# Side-chain swaps in a minibinder for a Dysgonomonas ASCH domain protein

The target is an ASCH domain-containing protein from Dysgonomonas.

Target sequence: MILNFSKKFPWGENTDFVDKIDDKIKVHSIREDKSDRWKPGKLIHLTTGSRTKYYDCFNELDCISVQSIEIKEIDEFDSKHGWIHRVQIKHKAGWVDEFVRVFNVIVDGRILCTSEIVKLARNDGFDSTHDFFRWFNGNYTGKIIHWTDLRY

Starting binder: MKIEIKIKSNKKKRNYELIMRDDDDDDDGIDVRVEFGLSSDVSDEERRRFLEYPLRIFVQLFERAKKERQ

Structure prediction before any mutation:
């Protein structure tokens, strides 16, 4: 089965996913899998430039395991228990109000805590959760395709 | 690099201020502030679950601000 990797993020920066996979920093990929095709034991062809003349299969790895993942935007906090008054960042001219979209990440039905989300983003090859949620910038349903023993 | 996190109760004991700082070298640290409130009748478990949301805001804003400095 083929996993193709983009060399650039939509915002123009290099993904470095090929190097991160080779350096064992990126140890899984997150993909839609509506037909439930990913299974342990599948051979993964890791590629760039799929359907172009620059096609390159740079590695072959086994799918070790699969987990379900859901990313759901939190539109508001639970008003029964709490609320957010203000979110601010300090610039040279003082405090500036900010808006941040917040997401739950649910793996095999378990809501991940903040530290687990940081680890998941890095293990998927993102330098930060900021980059992770710029890539997954809306509600998402799919699979974590593992080629190591790591599980969440 | 050092990261400081402060949690403050306001006078009413129902309002909180979370400040995250990068205490890295001089005055160019990054400060993020989230002000939030909790109902007075929440359980400790409910409080812990709710605090994940301000913390996620902190992490995302802090990471964004660090990237913008590069």
């Amino acid at each position: 089965m083929i996993l193709n990797f983009s060399k650039k993020f939509p915002w123009g920066e290099n993904t470095d996913f090929v190097d991160k996979i080779d350096d064992k920093i990126k140890v899984h990929s997150i993909r839609e899998d509506k037909s439930d095709r990913w299974k342990p034991g599948k051979l993964i062809h890791l590629t760039t430039g799929s359907r172009t003349k620059y096609y390159d299969c740079f590695n072959e790895l086994d799918c070790i395991s699969v987990q379900s993942i859901e990313i759901k935007e939190i539109d508001e906090f639970d008003s029964k228990h709490g609320w957010i008054h203000r979110v601010q960042i300090k610039h040279k001219a003082g405090w500036v109000d900010e808006f941040v979209r917040v997401f739950n990440v649910i793996v095999d039905g378990r809501i991940l805590c903040t530290s687990e989300i940081v680890k998941l983003a890095r293990n998927d090859g993102f330098d930060s959760t900021h980059d992770f949620f710029r890539w997954f910038n809306g509600n998402y349903t799919g699979k974590i395709i593992h080629w190591t023993d790591l599980r969440y | 690099m050092k990261i400081e996190i402060k949690i403050k109760s306001n006078k009413k004991k129902r309002n909180y201020e979370l400040i995250m700082r990068d205490d890295d070298d001089d005055d160019d640290g990054i400060d993020v502030r989230v002000e939030f409130g909790l109902s007075s009748d929440v359980s400790d478990e409910e409080r812990r679950r709710f605090l994940e949301y301000p913390l996620r805001i902190f992490v995302q804003l802090f990471e964004r601000a660090k990237k913008e400095r590069q």

All structures here were computed rather than measured, so read every effect on binding as a prediction.

## The pairing strand and the helix beside it

The first design carried p.Glu35Leu + p.Leu38Tyr. Binder Glu35 paired backbones with target His85 and Arg86 and rested against Arg86, while Leu38 grazed target His81, Gly82 and Trp83. The swaps were expected to reduce affinity and were dropped. Leu35 kept the same contacts and Tyr38 settled on target Gly82, which left the decline unexplained.

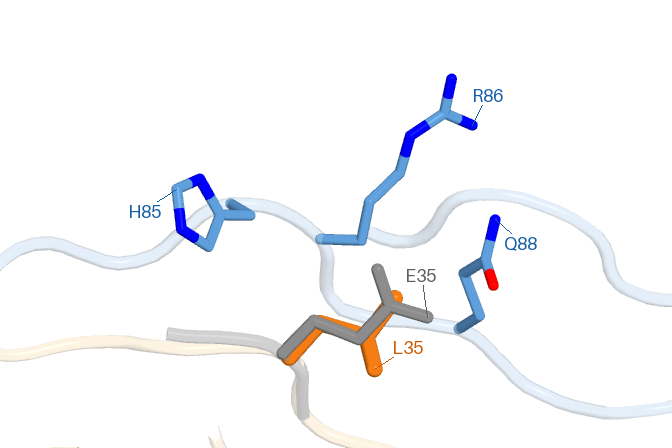
The p.Glu35Leu swap, with the old side chain gray, the new one orange, and target His85, Arg86 and Gln88 blue. Dashes in these pictures mark polar contacts in a single prediction; the text counts only contacts that most of the models share.

Next came p.Ile30Arg + p.Phe36Trp + p.Ile57Tyr. Binder Ile30 brushed target Ile89, Phe36 lay on target Ile84, and Ile57 sat among target Val87, Val100 and Val102. This design was far less likely to bind, by the model, and had no reliable pose. Larger side chains may have crowded the hydrophobic patch, though no swap could be singled out.

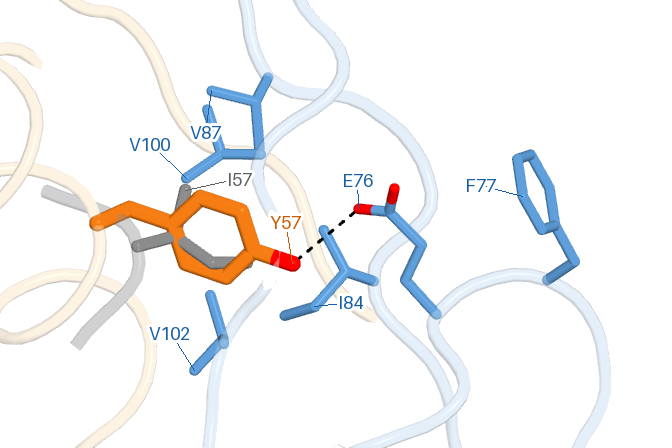
The p.Ile57Tyr swap with target Ile84, Val87, Val100 and Val102.

In p.Asn15Tyr + p.Ser39Gln + p.Lys67His, binder Asn15 had hydrogen-bonded to target His85, Ser39 had paired with target His81, and Lys67 had formed salt bridges with target Glu13 and Asp131 near the like-charged Arg134. The set was predicted to be tolerated, without gain, and was not kept. Tyr15 made little contact, Gln39 bonded to the target's Ser79 backbone, and His67 to its Glu13. Less repulsion may have offset the lost salt bridges.

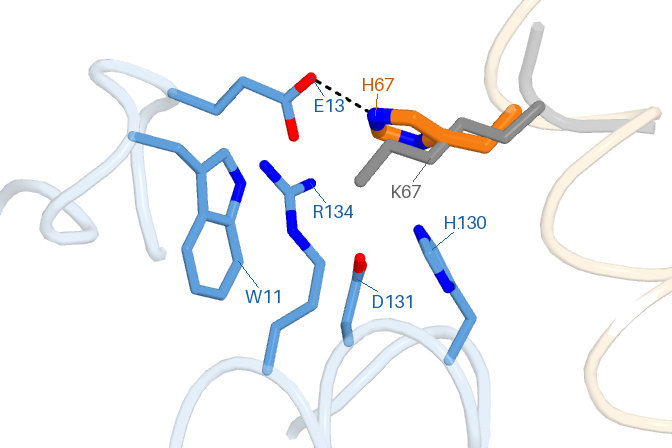
The p.Lys67His swap with target Glu13, Asp131 and Arg134.

The design p.Glu46Arg + p.Tyr53Gln changed binder residues resting on target His81 (Glu46) and on target Ile74 and Phe77 (Tyr53). Expected affinity stayed about level, so the starting binder remained the best design so far. Arg46 added a hydrogen bond to target His81, perhaps making up for Gln53 reaching only Ile74.

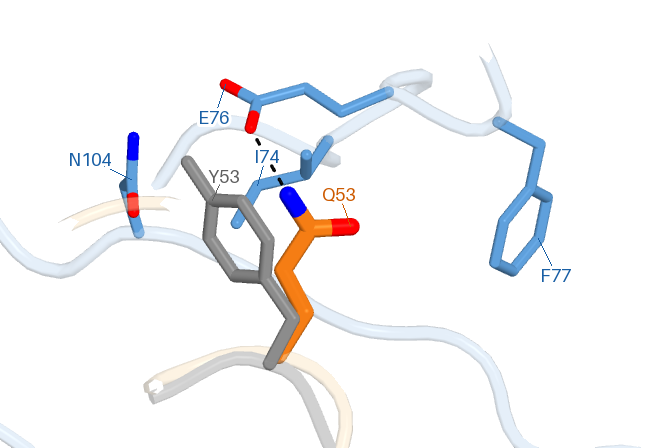
The p.Tyr53Gln swap with target Ile74, Phe77 and Asn104.

## Along the binder's helix

With p.Phe50Pro + p.Gln60His, the binder gave up Phe50, which covered target Phe77, Gly82 and Trp83, and Gln60, which touched target Val100 and Phe133 and bonded to the Arg101 backbone. The pair was predicted to be severely damaging, and no dependable complex emerged. Proline cannot donate a helical backbone hydrogen bond, making it a plausible but unproven culprit.

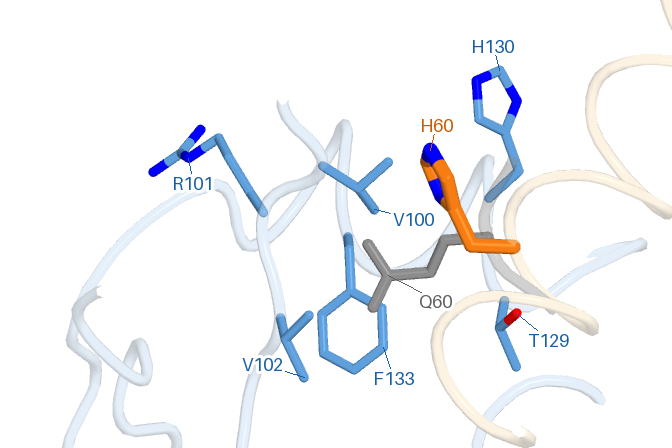
The p.Gln60His swap with target Val100, Arg101 and Phe133.

The single swap p.Glu52Thr replaced a binder glutamate that lay against target Cys113 and hydrogen-bonded to Thr114, including its backbone. By the model, binding became less likely. Thr52 hardly reached target Thr114, and binder Pro54 and Arg56 lost packing against target Ile84 and Ile117, respectively. Threonine probably could not stand in for the carboxylate as a hydrogen-bond acceptor.

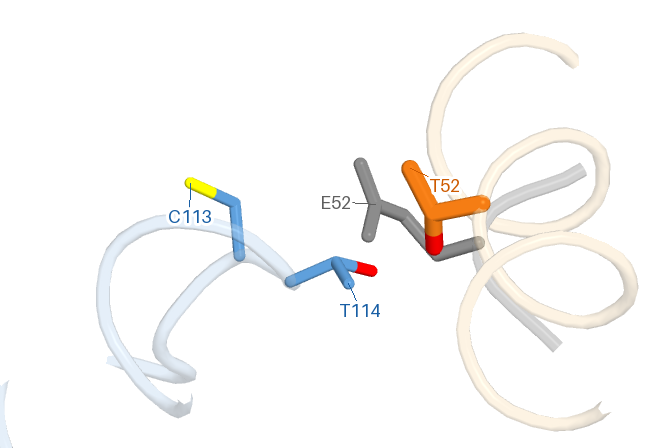
The p.Glu52Thr swap with target Cys113 and Thr114.

Then came p.Phe36Leu + p.Glu63Pro. Binder Phe36 contacted target Ile84, while Glu63 lay against target Ser128 and Thr129 and hydrogen-bonded to Thr129 and His130. A steep reduction in affinity was expected, and the model could not place the binder with confidence. Proline may have distorted the helix, although shrinking Phe36 could also have mattered.

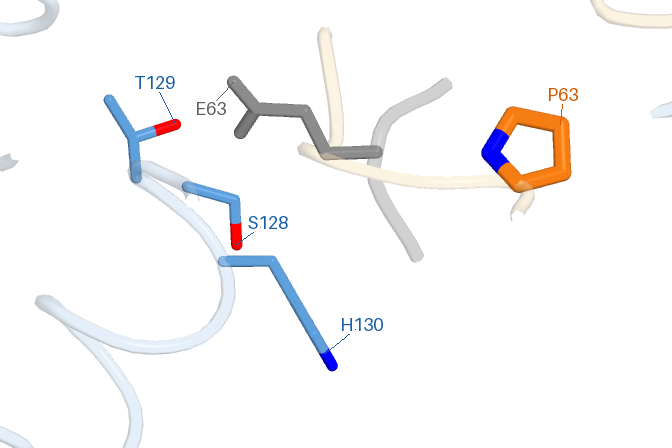
The p.Glu63Pro swap, laid onto the earlier design's pose, with target Ser128, Thr129 and His130.

The combination p.Leu38Met + p.Glu52His + p.Gln60Leu altered the binder's faint contact near target Gly82, its hydrogen bonds to target Thr114, and its bond to the target's Arg101 backbone, respectively. It was predicted to be very damaging, leaving no trustworthy pose. Losing the carboxylate at 52 may have contributed, as with threonine.

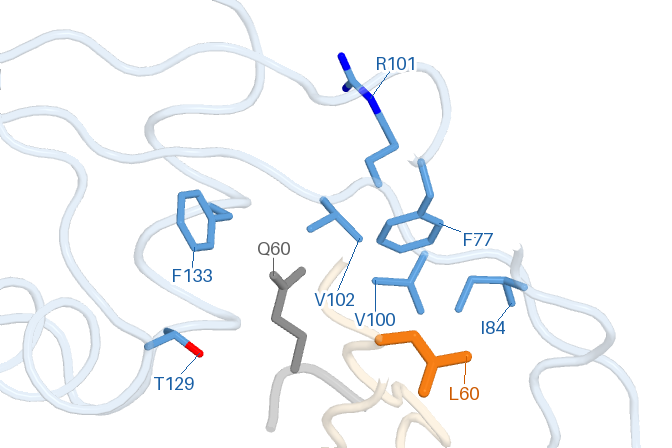
The p.Gln60Leu swap, laid onto the earlier design's pose, with target Val100, Arg101 and Phe133.

With p.Glu52Asp, the binder residue facing target Cys113 and Thr114 was shortened by one carbon. This was expected to enhance affinity, and it became the best design so far. Asp52 kept glutamate's contacts, packed against target Thr114 and added a bond to it through its own backbone. Binder Tyr53 and Arg56 gained hydrogen bonds to target Asn104 and Thr114, respectively. The shorter carboxylate probably let the helix sit more snugly.

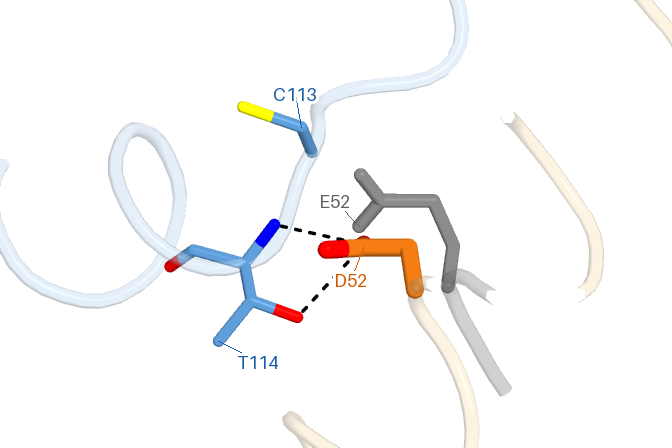
The p.Glu52Asp swap with target Cys113 and Thr114.

On that background came p.Arg33Gln + p.Asp52Arg + p.Arg64Ala. Binder Arg33 bonded to target Gln88 and lay against Trp95, Asp52 held target Thr114, and Arg64 formed a salt bridge with target Glu98 while touching His130. The model made binding much less likely and offered no credible pose. Several polar anchors were altered together, so the blame could not be divided.

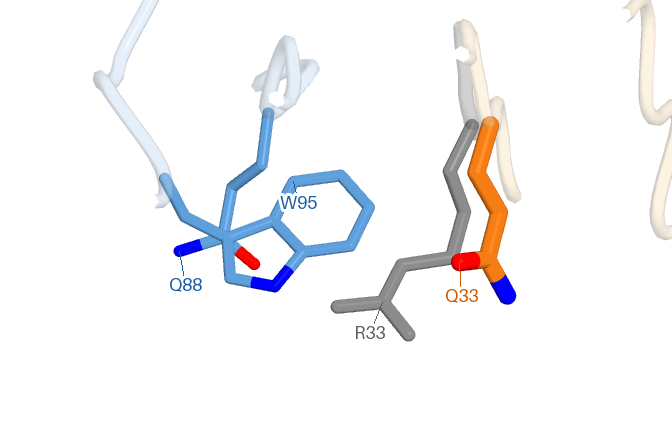
The p.Arg33Gln swap with target Gln88 and Trp95.

Binder Phe50, now resting on target Gly82 and Trp83, was changed by p.Phe50Ile. The swap was predicted to be tolerated but was not carried forward. Ile50 touched target His81 and Gly82, binder Ser39 and Val42 let go of His81, and binder Gly37 and Ile57 gained contacts with target His85 and Ile84. The ring seemed dispensable when another hydrophobic group replaced it.

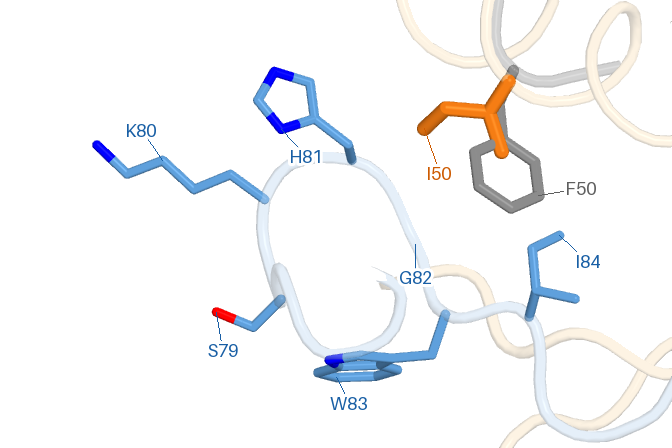
The p.Phe50Ile swap with target His81, Gly82 and Trp83.

The swap p.Gln60Val removed the binder side chain bonded to the target's Arg101 backbone. Predicted affinity hardly moved, and glutamine stayed. Val60 leaned on target Val100 instead, suggesting that the hydrogen bond was not essential.

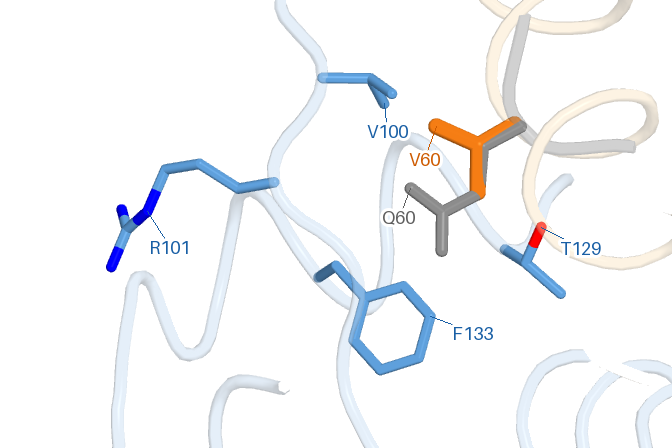
The p.Gln60Val swap with target Val100, Arg101 and Phe133.

Next was p.Asp28Asn + p.Tyr53Lys + p.Arg56Leu. Binder Asp28 had no lasting target contact, and Tyr53 met target Ile74 and Asn104. Arg56 lay against target Val102, Thr114 and Ile117 and hydrogen-bonded to Phe103, Asn104, Leu112 and Thr114. The design was about as likely to bind, by the model, and was set aside. Asn28 stayed clear of the target, while Leu56 packed against target Thr114 and Ile117. Lys53 bonded to target Phe103 and Asn104, possibly covering part of arginine's role.

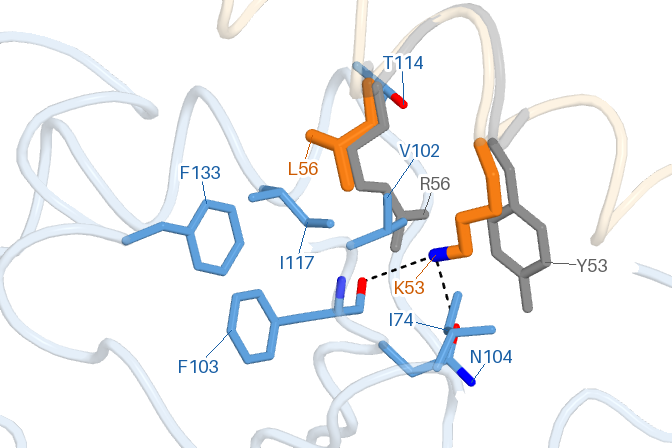
The p.Arg56Leu and p.Tyr53Lys swaps with target Phe103, Asn104, Thr114 and Ile117.

In p.Asn15Phe + p.Val42Leu + p.Glu63Asp, the outgoing binder residues skimmed target His85, rested on target His81, and engaged target Ser128 to His130, respectively. These swaps were predicted to be neutral and were left behind. Phe15 found no stable partner, Leu42 kept target His81, and Asp63 retained only Ser128. New packing by binder Tyr53, Ile57 and Gln60 may have compensated.

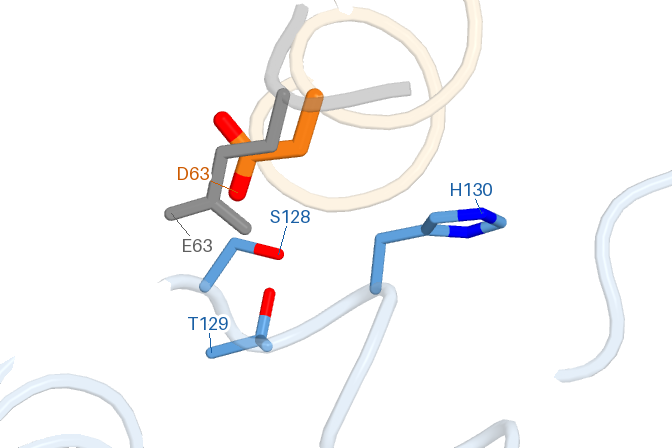
The p.Glu63Asp swap with target Ser128, Thr129 and His130.

## Around target His85, Trp95 and Thr114

The design p.Glu35Ile + p.Gly37Ser + p.Glu46Leu changed binder Glu35, paired with target His85 and Arg86, Gly37, paired with target Trp83, and Glu46, now only grazing target His81. It was predicted to be advantageous and became the best design so far. Backbone pairing held, Ile35 added packing on target His85, Ser37 hydrogen-bonded to that histidine, and Leu46 lay against target His81. Isoleucine and serine suit a strand better than glutamate and glycine, which may have helped, but no swap was tested alone.

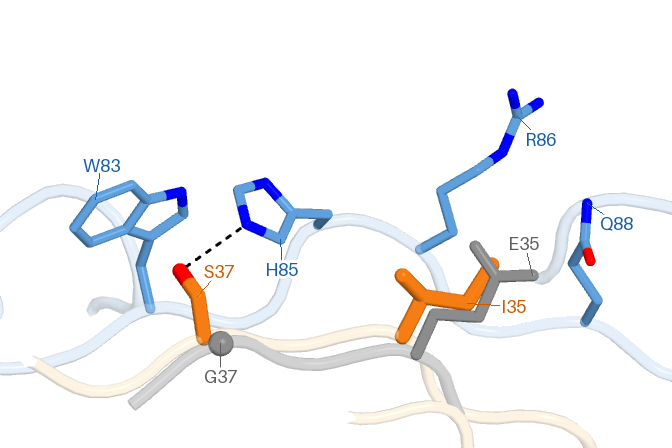
The p.Glu35Ile and p.Gly37Ser swaps with target Trp83, His85 and Arg86.

From there, p.Lys13Tyr + p.Arg33Ile replaced binder Lys13, which had no steady partner, and Arg33, which engaged target Gln88 and Trp95. Affinity was expected to fall, and the pair was discarded. Tyr13 stayed off the target. Ile33 kept the backbone pairing and contact with target Trp95 but lost the side-chain interactions with Gln88, the likeliest cause. Binder Ile19 also slipped off Trp95.

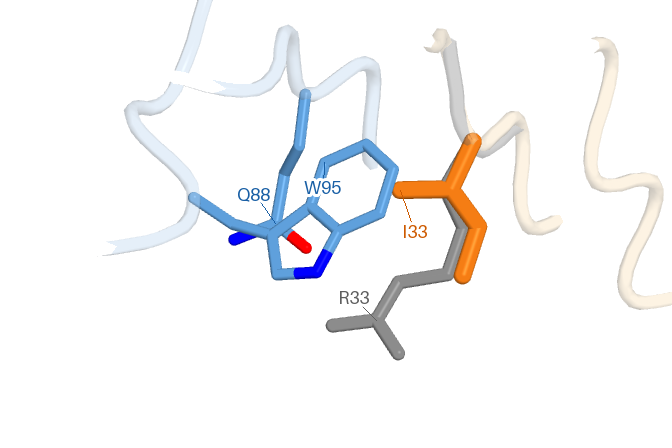
The p.Arg33Ile swap with target Gln88 and Trp95.

In p.Asn15Leu + p.Arg56Leu, binder Asn15 had by now no consistent contact, while Arg56 still bonded to target Phe103, Asn104, Leu112 and Thr114. The result was more likely to bind, by the model, and was kept. Leu56 packed against target Thr114 and Ile117 and bonded to Thr114 through its backbone. Leu15 just brushed target His85, against which binder Ser37 now packed. Leucine may have avoided the cost of burying arginine's charge, but it had appeared in a neutral design too, so Leu15 or the background could have mattered.

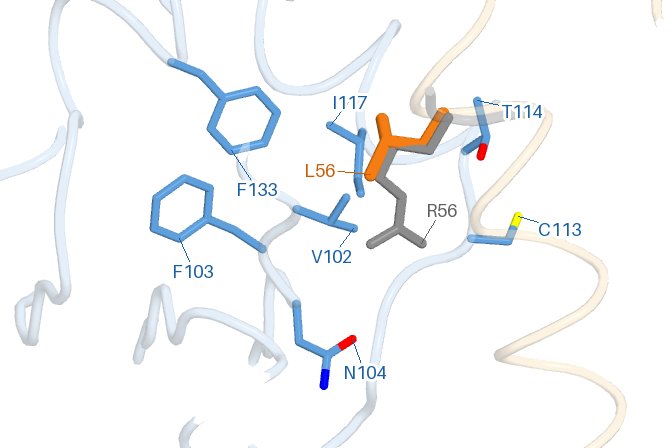
The p.Arg56Leu swap with target Asn104, Thr114 and Ile117.

## The whole interface

The best design overall carried p.Asn15Leu + p.Glu35Ile + p.Gly37Ser + p.Glu46Leu + p.Glu52Asp + p.Arg56Leu. It had a confidently modeled interface and was far more likely to bind than the starting binder, by the model.

Final binder: MKIEIKIKSNKKKRLYELIMRDDDDDDDGIDVRVIFSLSSDVSDELRRRFLDYPLLIFVQLFERAKKERQ

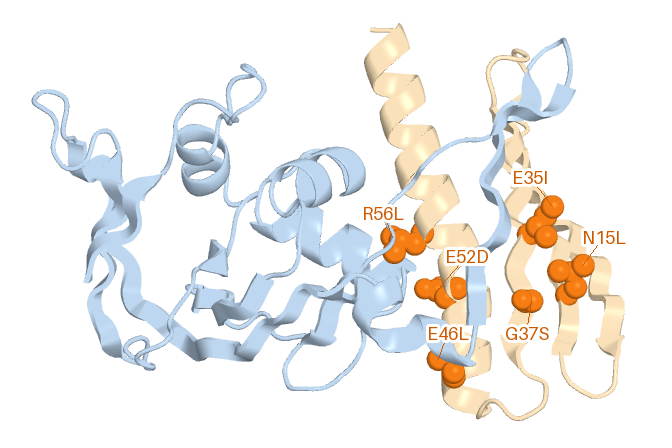
The final complex, with the target pale blue, the binder pale orange and the changed side chains as orange spheres.

The predictions favored a binder strand, residues 31 to 39, pairing with the target between His81 and Lys90. Along it, they favored Arg33 against target Gln88 and Trp95, and Ile35 with Ser37 around target His85, a pair that arrived together with Leu46 on target His81.

On the helix, the clearest preference was a short carboxylate at 52, facing target Thr114. Hydrophobic binder residues covered the neighboring surface: Phe36 on target Ile84, Leu56 on Ile117, and Ile57 among Val87, Val100 and Val102. Binder Arg64 and Lys67 met the target's acidic residues, though Lys67 appeared replaceable. Position 50 also accepted isoleucine, and position 60 valine.

The predictions argued against losing the carboxylate at 52 and, on evidence from combined swaps only, against helix prolines, bulkier rings at 36 and 57, and removing Arg33.